The target was the SelT/selW/selH selenoprotein domain from a Nitrospirota bacterium.

Target sequence: MKIVIKYCRVCNYLPIAARLGLDIKNEFGLDVEYKAAGSGVFDLFCDGELIYSKLGEGDRFPKKGEAVSLLKKEIEKRK

Starting nanobody (both chains numbered sequentially): QVQLQESGGGLVQAGGSLRLSCAASGTISSFDFMGWYRQAPGKEREFVATIFSEGLTVYADSVKGRFTISRDNAKNTVYLQMNSLKPEDTAVYYCAVNLDEIYSPSEEYYYWGQGTQVTVSS

The predicted pose of the binder on its target:
Amino acid sequence: MKIVIKYCRVCNYLPIAARLGLDIKNEFGLDVEYKAAGSGVFDLFCDGELIYSKLGEGDRFPKKGEAVSLLKKEIEKRK
Amino acid sequence: QVQLQESGGGLVQAGGSLRLSCAASGTISSFDFMGWYRQAPGKEREFVATIFSEGLTVYADSVKGRFTISRDNAKNTVYLQMNSLKPEDTAVYYCAVNLDEIYSPSEEYYYWGQGTQVTVSS
């Protein structure tokens, strides 16, 4: 299962991406790949499926625990 | 309230080293992360390094391999060891801490120090 966080590097989103990646590792034991992007991107993918998109949510970052909850539901659907 | 005090800046020759310190005072029973940002004249502030309460460290590509962030929880102090310094590292270095939700990039959720000047001469 491949978890990818795409984040806007020039926006200084790397610490936020790393925080989310650490939360995912702590909850599920899954490693996370970080890919730089631009234009205010902050997107979470599971096996290529978009789980959360900051821009798709009207320019809103996930609340504490929100992205983990969405990913948990996706993982449970696949098994 | 949290107050941050940076120290350790100064003038150094290219190739040299400096160690920055950031001491936190006030009510810090726990933090989500502490880190360093820098701002050169006429440029936007940019991320340098962060250390999370769990111990994970993250570095900007421009400093990876040259800078090392560490912390002393007993002293509520974070350090930035800067080696192999280059003239482009010249900037005011700011310590920052986030005690609230990490997933908000709004600067209103960050506490910032006053800054310490690092000048690297060629």

All structures were model-generated, and their effects on binding were predicted rather than measured.

Our calculations indicated that the first candidate, with nanobody substitutions F52E and E54W, disfavored complex formation. In the starting CDR2, F52 lay against target A18 and R19, while E54 formed a salt bridge with target R19 and touched target L22. The candidate could not be placed reliably, perhaps because it removed both an aromatic surface and a complementary charge. The starting design remained the template, the best design so far.

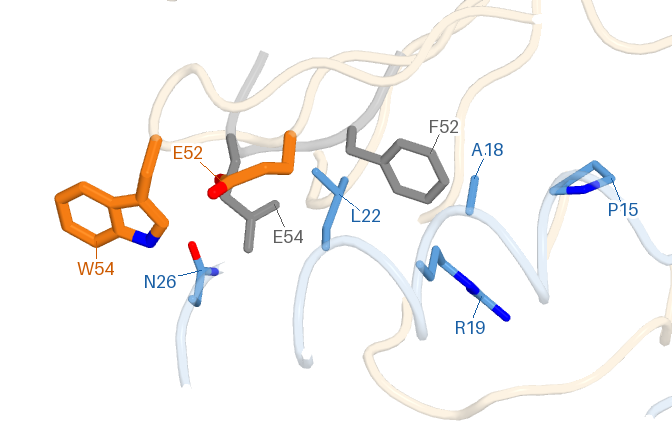
F52E and E54W near target A18, R19 and L22, with old side chains in gray, new ones in orange and target residues in blue. These views use one predicted model apiece and draw its polar contacts as dashes; only those that persist from model to model count as bonds in the text.

For mutant F52Y, predicted binding was greatly enhanced. The ring kept its contacts with target A18 and R19, added target P15 and L22, and hydrogen-bonded to the backbone of that proline. Nanobody F33 also met target P15, and nanobody D100 and E101 engaged target K64, so the benefit may have extended beyond the new hydroxyl. This candidate became the template.

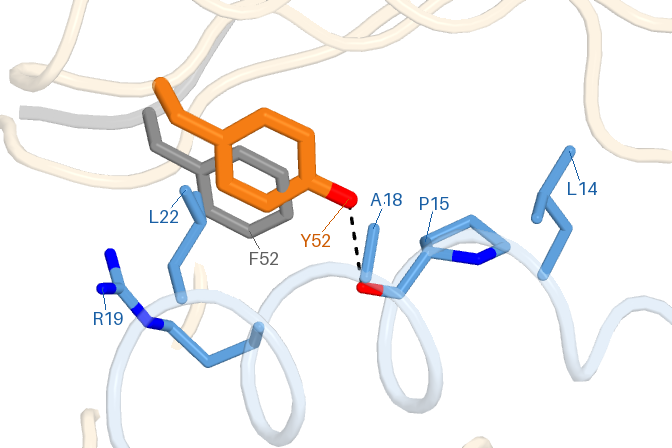
F52Y beside target P15, A18, R19 and L22.

With F33Q, Y52F and E101P, computed affinity improved. In CDR3, P101 retained a backbone hydrogen bond to target K64 and added packing against target R19, possibly also stiffening the loop. The restored F52 lost the tyrosine's hydrogen bond but still reached target L22, and Q33 in CDR1 only grazed target P15. No single substitution could be credited, and all three were carried forward.

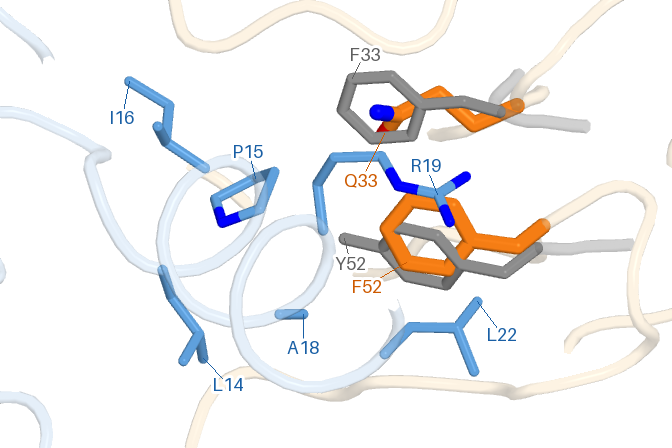
Y52F and F33Q with target P15, A18, R19 and L22.

The calculations showed Y110V strongly disfavoring complex formation. Y110 in CDR3 had only brushed target P15, and valine made no lasting contact. That small local loss hardly explained the result, although the salt bridge from framework D61 to target R9 also disappeared, suggesting an indirect role for the ring. The template was kept.

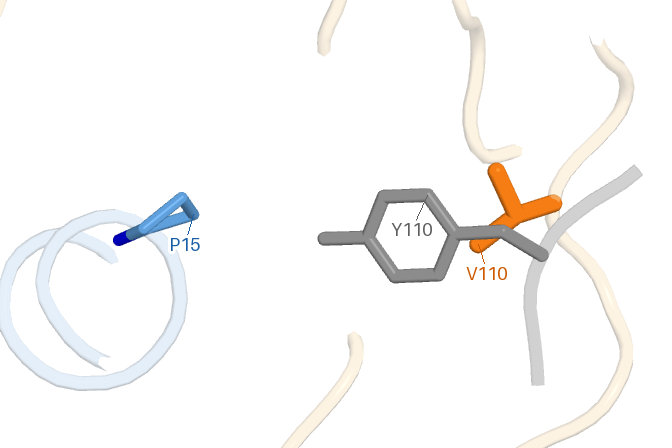
Y110V next to target P15.

In the D32N and E54A mutant, predicted binding was greatly diminished. D32 in CDR1 and E54 in CDR2 had each formed a salt bridge with target R19. With both acids neutralized, no dependable binding arrangement emerged, and the candidate was discarded. Charge pairing at this arginine probably mattered, though the two contributions were not separated.

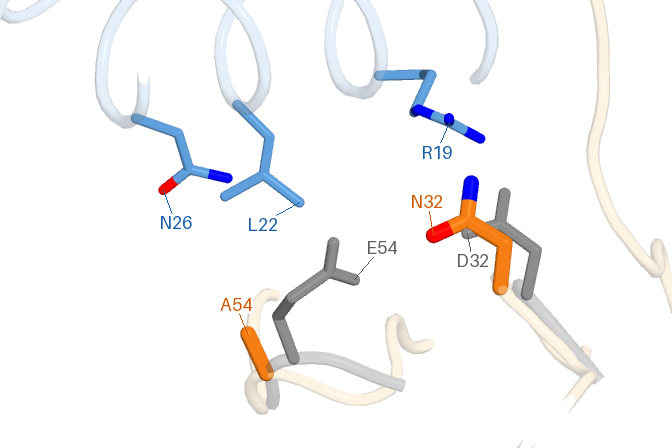
E54A and D32N around target R19, L22 and N26.

After L56G, S104H and Y110F, modelled affinity worsened markedly. In CDR3, F110 settled against target P15 and H104 skimmed target I16 and F61, but Y103 lost its packing with target I16. Glycine removed a marginal contact with target A18 and may have loosened CDR2. These modest changes revealed no clear cause, and the template stood.

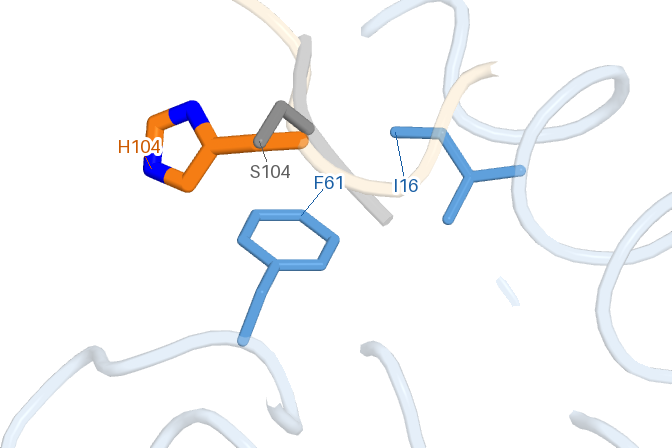
S104H beside target I16 and F61.

Our calculations indicated that F52E with Y103V strongly disfavored association. In the template, Y103 of CDR3 nestled among target I16, R19, L20, P62 and K63 and hydrogen-bonded to target D23, spanning a helix and a loop. Nanobody F52 covered target A18, R19 and L22. The candidate gave no credible complex, plausibly because neither an acid nor a short branched side chain could replace those rings, and it was dropped.

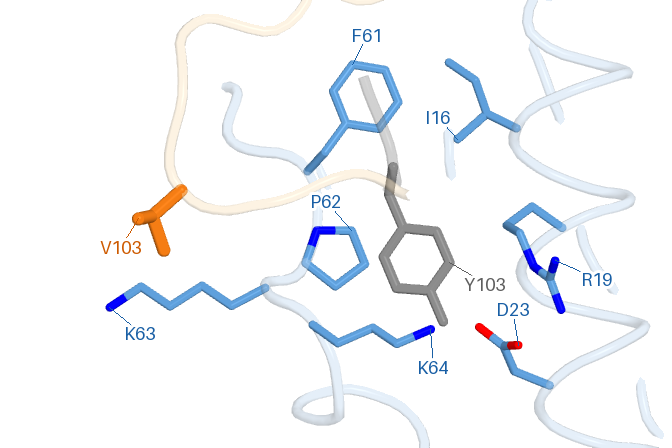
Y103V, laid onto the earlier design's pose, among target I16, R19, D23 and P62.

The mutant carrying E54L, Y103D and Y110F had much weaker predicted binding. Its position on the target was uncertain, so new contacts could not be assigned. Leucine could not preserve the salt bridge to target R19, and aspartate at nanobody position 103 might have been repelled by target D23. None of the substitutions was retained.

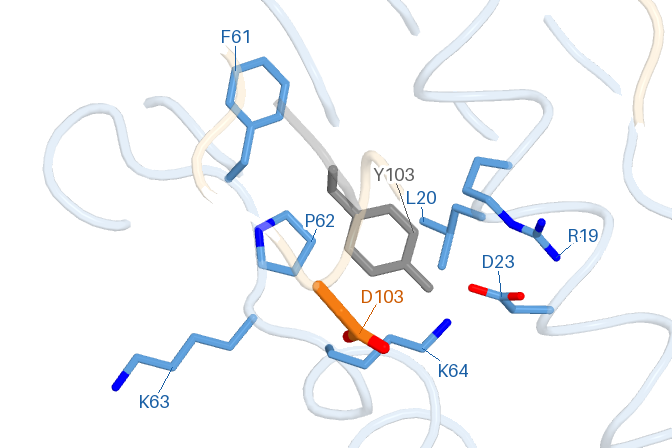
Y103D, superimposed on the earlier design's pose, with target R19, L20, D23 and P62.

With V58I and Y103D, computed affinity fell sharply. The nanobody shifted, and D103 only skirted target P62, K63 and K64, giving up the tyrosine's contacts with the helix. In CDR2, I58 kept the contact with target A18 but lost that with target L14. A small acid seemed poorly suited to the tyrosine's partly hydrophobic site, although V58I may have contributed. The template was unchanged.

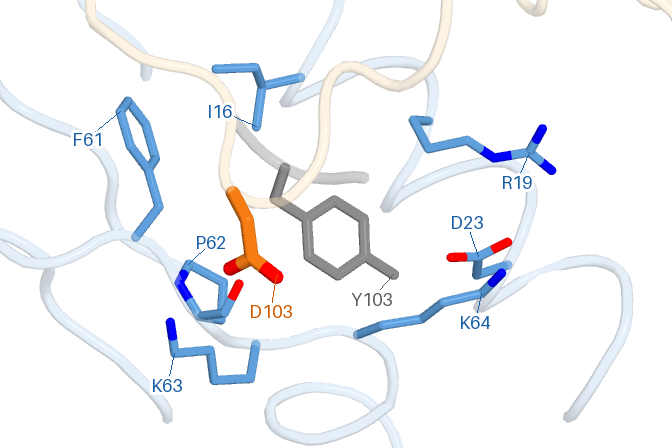
Y103D near target R19, D23, P62, K63 and K64.

By our calculations, Y103F alone strongly disfavored complex formation. Removing just the hydroxyl abolished the hydrogen bond to target D23, and the ring's extensive packing dwindled to a glancing contact with target I16. The hydroxyl therefore appeared to hold the ring in place, which aromatic character alone did not achieve. The template kept its tyrosine.

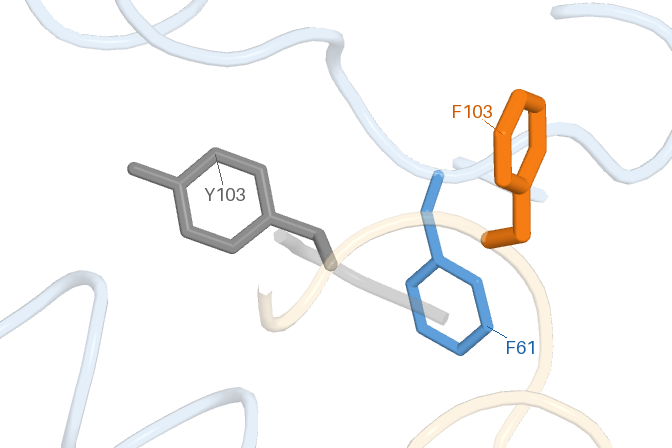
Y103F and target F61, with the old binder laid onto the new pose.

For the Y59M, Y103L and S104Y mutant, modelled binding was greatly reduced. L103 scarcely reached target P62 and could not hydrogen-bond to target D23. The neighboring Y104 found no stable partner, so a tyrosine one position along did not compensate here. In CDR2, M59 stayed at the fringe of target L14. The candidate was set aside.

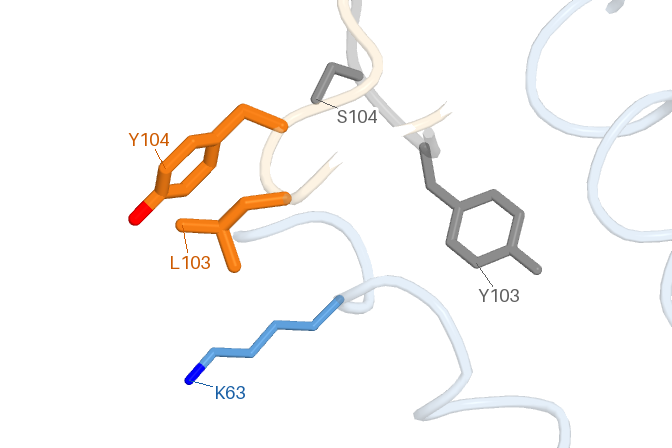
Y103L and S104Y with target K63, the old binder overlaid on the new pose.

Following Y59N, I102M and Y103K, predicted affinity worsened considerably. Although lysine could in principle pair with target D23, K103 merely grazed target I16. Nanobody M102 lightly touched much of the tyrosine's former site, and N59 remained marginal at target L14. New packing of nanobody S104 against target Y13 and F61 apparently could not offset the losses, and the template was retained.

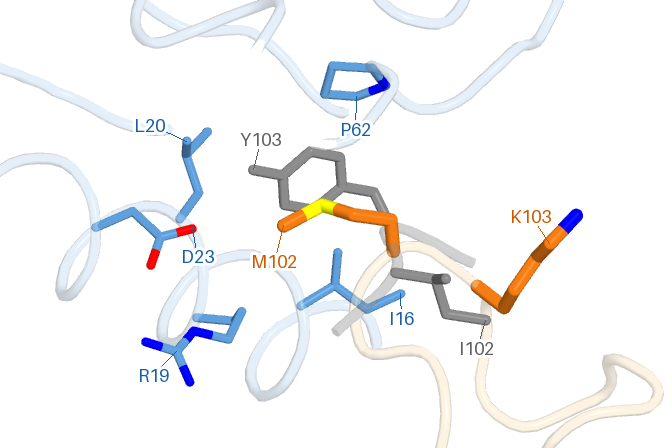
Y103K and I102M among target I16, R19, L20 and D23, with the old binder laid onto the new pose.

Our calculations indicated that S30N with P105A was roughly neutral toward complex formation. Position 30 in CDR1 had no persistent target contact in either form. In CDR3, A105 preserved the proline's contact with target F61 and added target Y13, suggesting that another small nonpolar residue could serve there. Neither substitution was adopted.

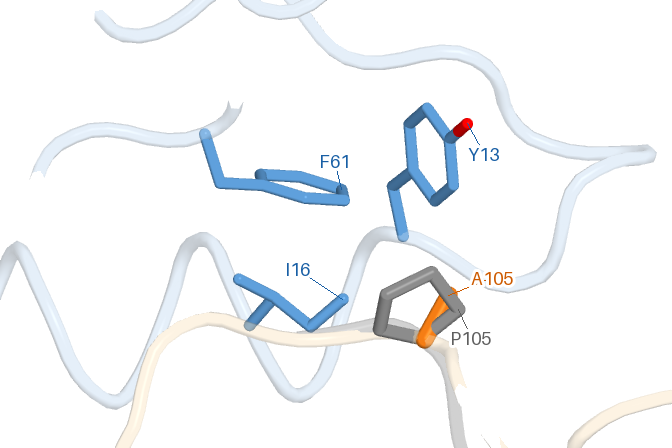
P105A beside target Y13, I16 and F61.

In the T57R and S104T mutant, predicted binding was enhanced. Neither threonine nor arginine at CDR2 position 57 held a target contact, and T104, like the serine, only brushed target I16. Packing against target L22 passed from nanobody E54 to L56, but the same exchange had occurred in the preceding neutral candidate. The contacts thus left the gain unexplained. Both substitutions entered the template.

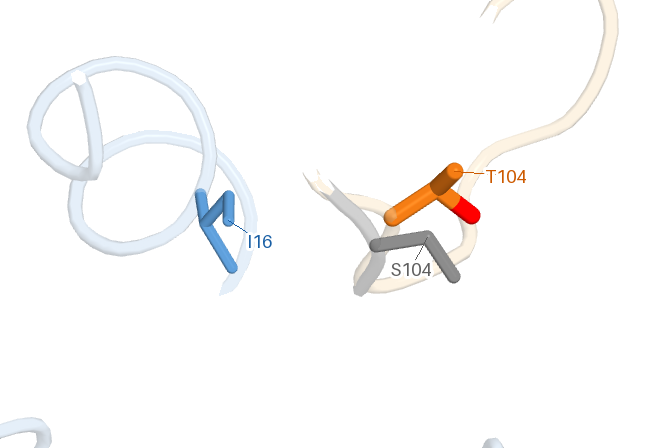
S104T next to target I16.

With Y103V and T104F, computed affinity dropped steeply. V103 kept none of the tyrosine's contacts, including the hydrogen bond to target D23. F104 did rest against target I16, but this neighboring ring seemed an inadequate replacement, and the template was left as it was.

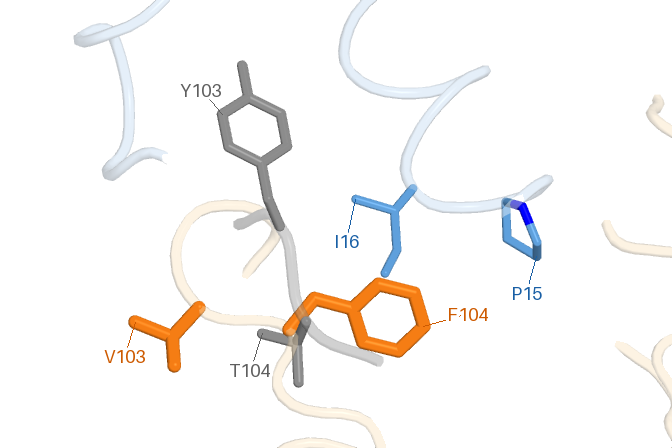
Y103V and T104F near target P15 and I16, with the old binder superimposed on the new pose.

The calculations indicated that S53R with E107P disfavored complex formation. Position 53 in CDR2 made no steady contact before or after, while P107 in CDR3 lost the glutamate's faint contact with target C11. Nanobody Y103 gained target K64 but lost target I16 and L20, and nanobody V58 lost target A18. The cost may therefore have been indirect, and the candidate was not kept.

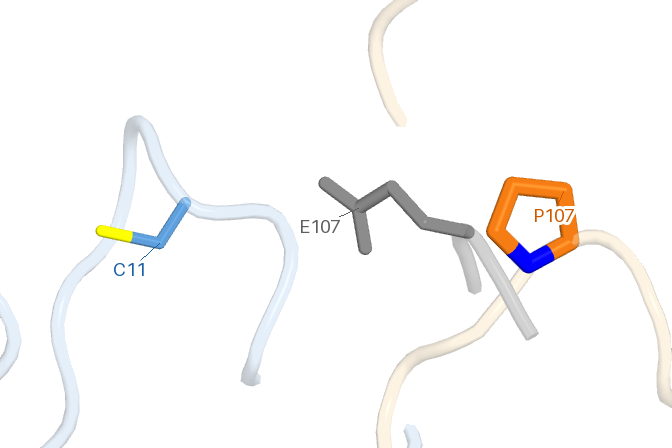
E107P beside target C11.

For the mutant combining S53R, L99V and E107P, predicted binding was diminished. Position 99 in CDR3 did not engage the target as either leucine or valine. Nanobody I102 gained packing against target I16, but the losses at nanobody Y103 and V58 recurred. L99V thus did not rescue the other two substitutions, and the template stood.

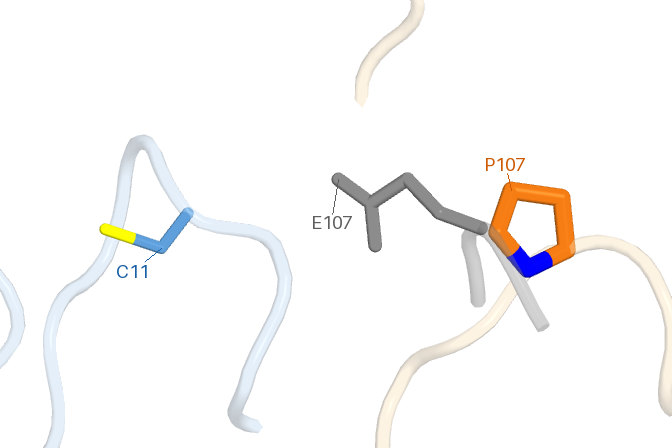
E107P in the triple mutant, with target C11.

The best design overall carried F33Q, T57R, E101P and S104T, with position 52 returned to phenylalanine. It was predicted to bind far better than the starting nanobody, and its interface was modelled with confidence.

Final sequence: QVQLQESGGGLVQAGGSLRLSCAASGTISSFDQMGWYRQAPGKEREFVATIFSEGLRVYADSVKGRFTISRDNAKNTVYLQMNSLKPEDTAVYYCAVNLDPIYTPSEEYYYWGQGTQVTVSS

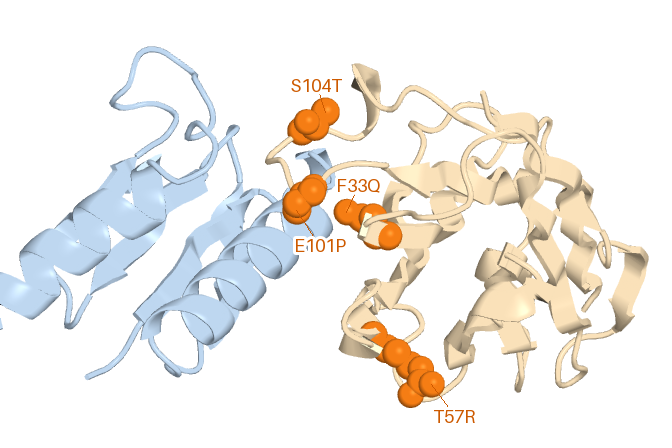
The final complex, with the target in pale blue, the nanobody in pale orange and side chains that differ from the start as orange spheres.

Overall, the predictions favored a binder that surrounded target R19, with acids at positions 32 and 54 pairing with its charge and F52, P101 and Y103 packing against it. The clearest requirement was tyrosine at 103, whose ring bridged the target's helix and loop while its hydroxyl bonded to target D23. Position 52 suited an aromatic ring: tyrosine was far better in the only isolated comparison, although the best design carried phenylalanine. Nonpolar binder residues covered the adjacent surface, with F47 and V58 at target L14, L56 at target L22, and P105 at target F61, where alanine also appeared acceptable. The framework added backbone hydrogen bonds from R45 and F47 to target N12, and a salt bridge from D61 to target R9.

The predictions argued against replacing binder Y103, even with phenylalanine, and against reducing Y110 to valine despite its marginal contact. They also disfavored neutralizing D32 and E54 together, pairing S53R with E107P, and the combinations that placed glutamate at position 52 or glycine at position 56.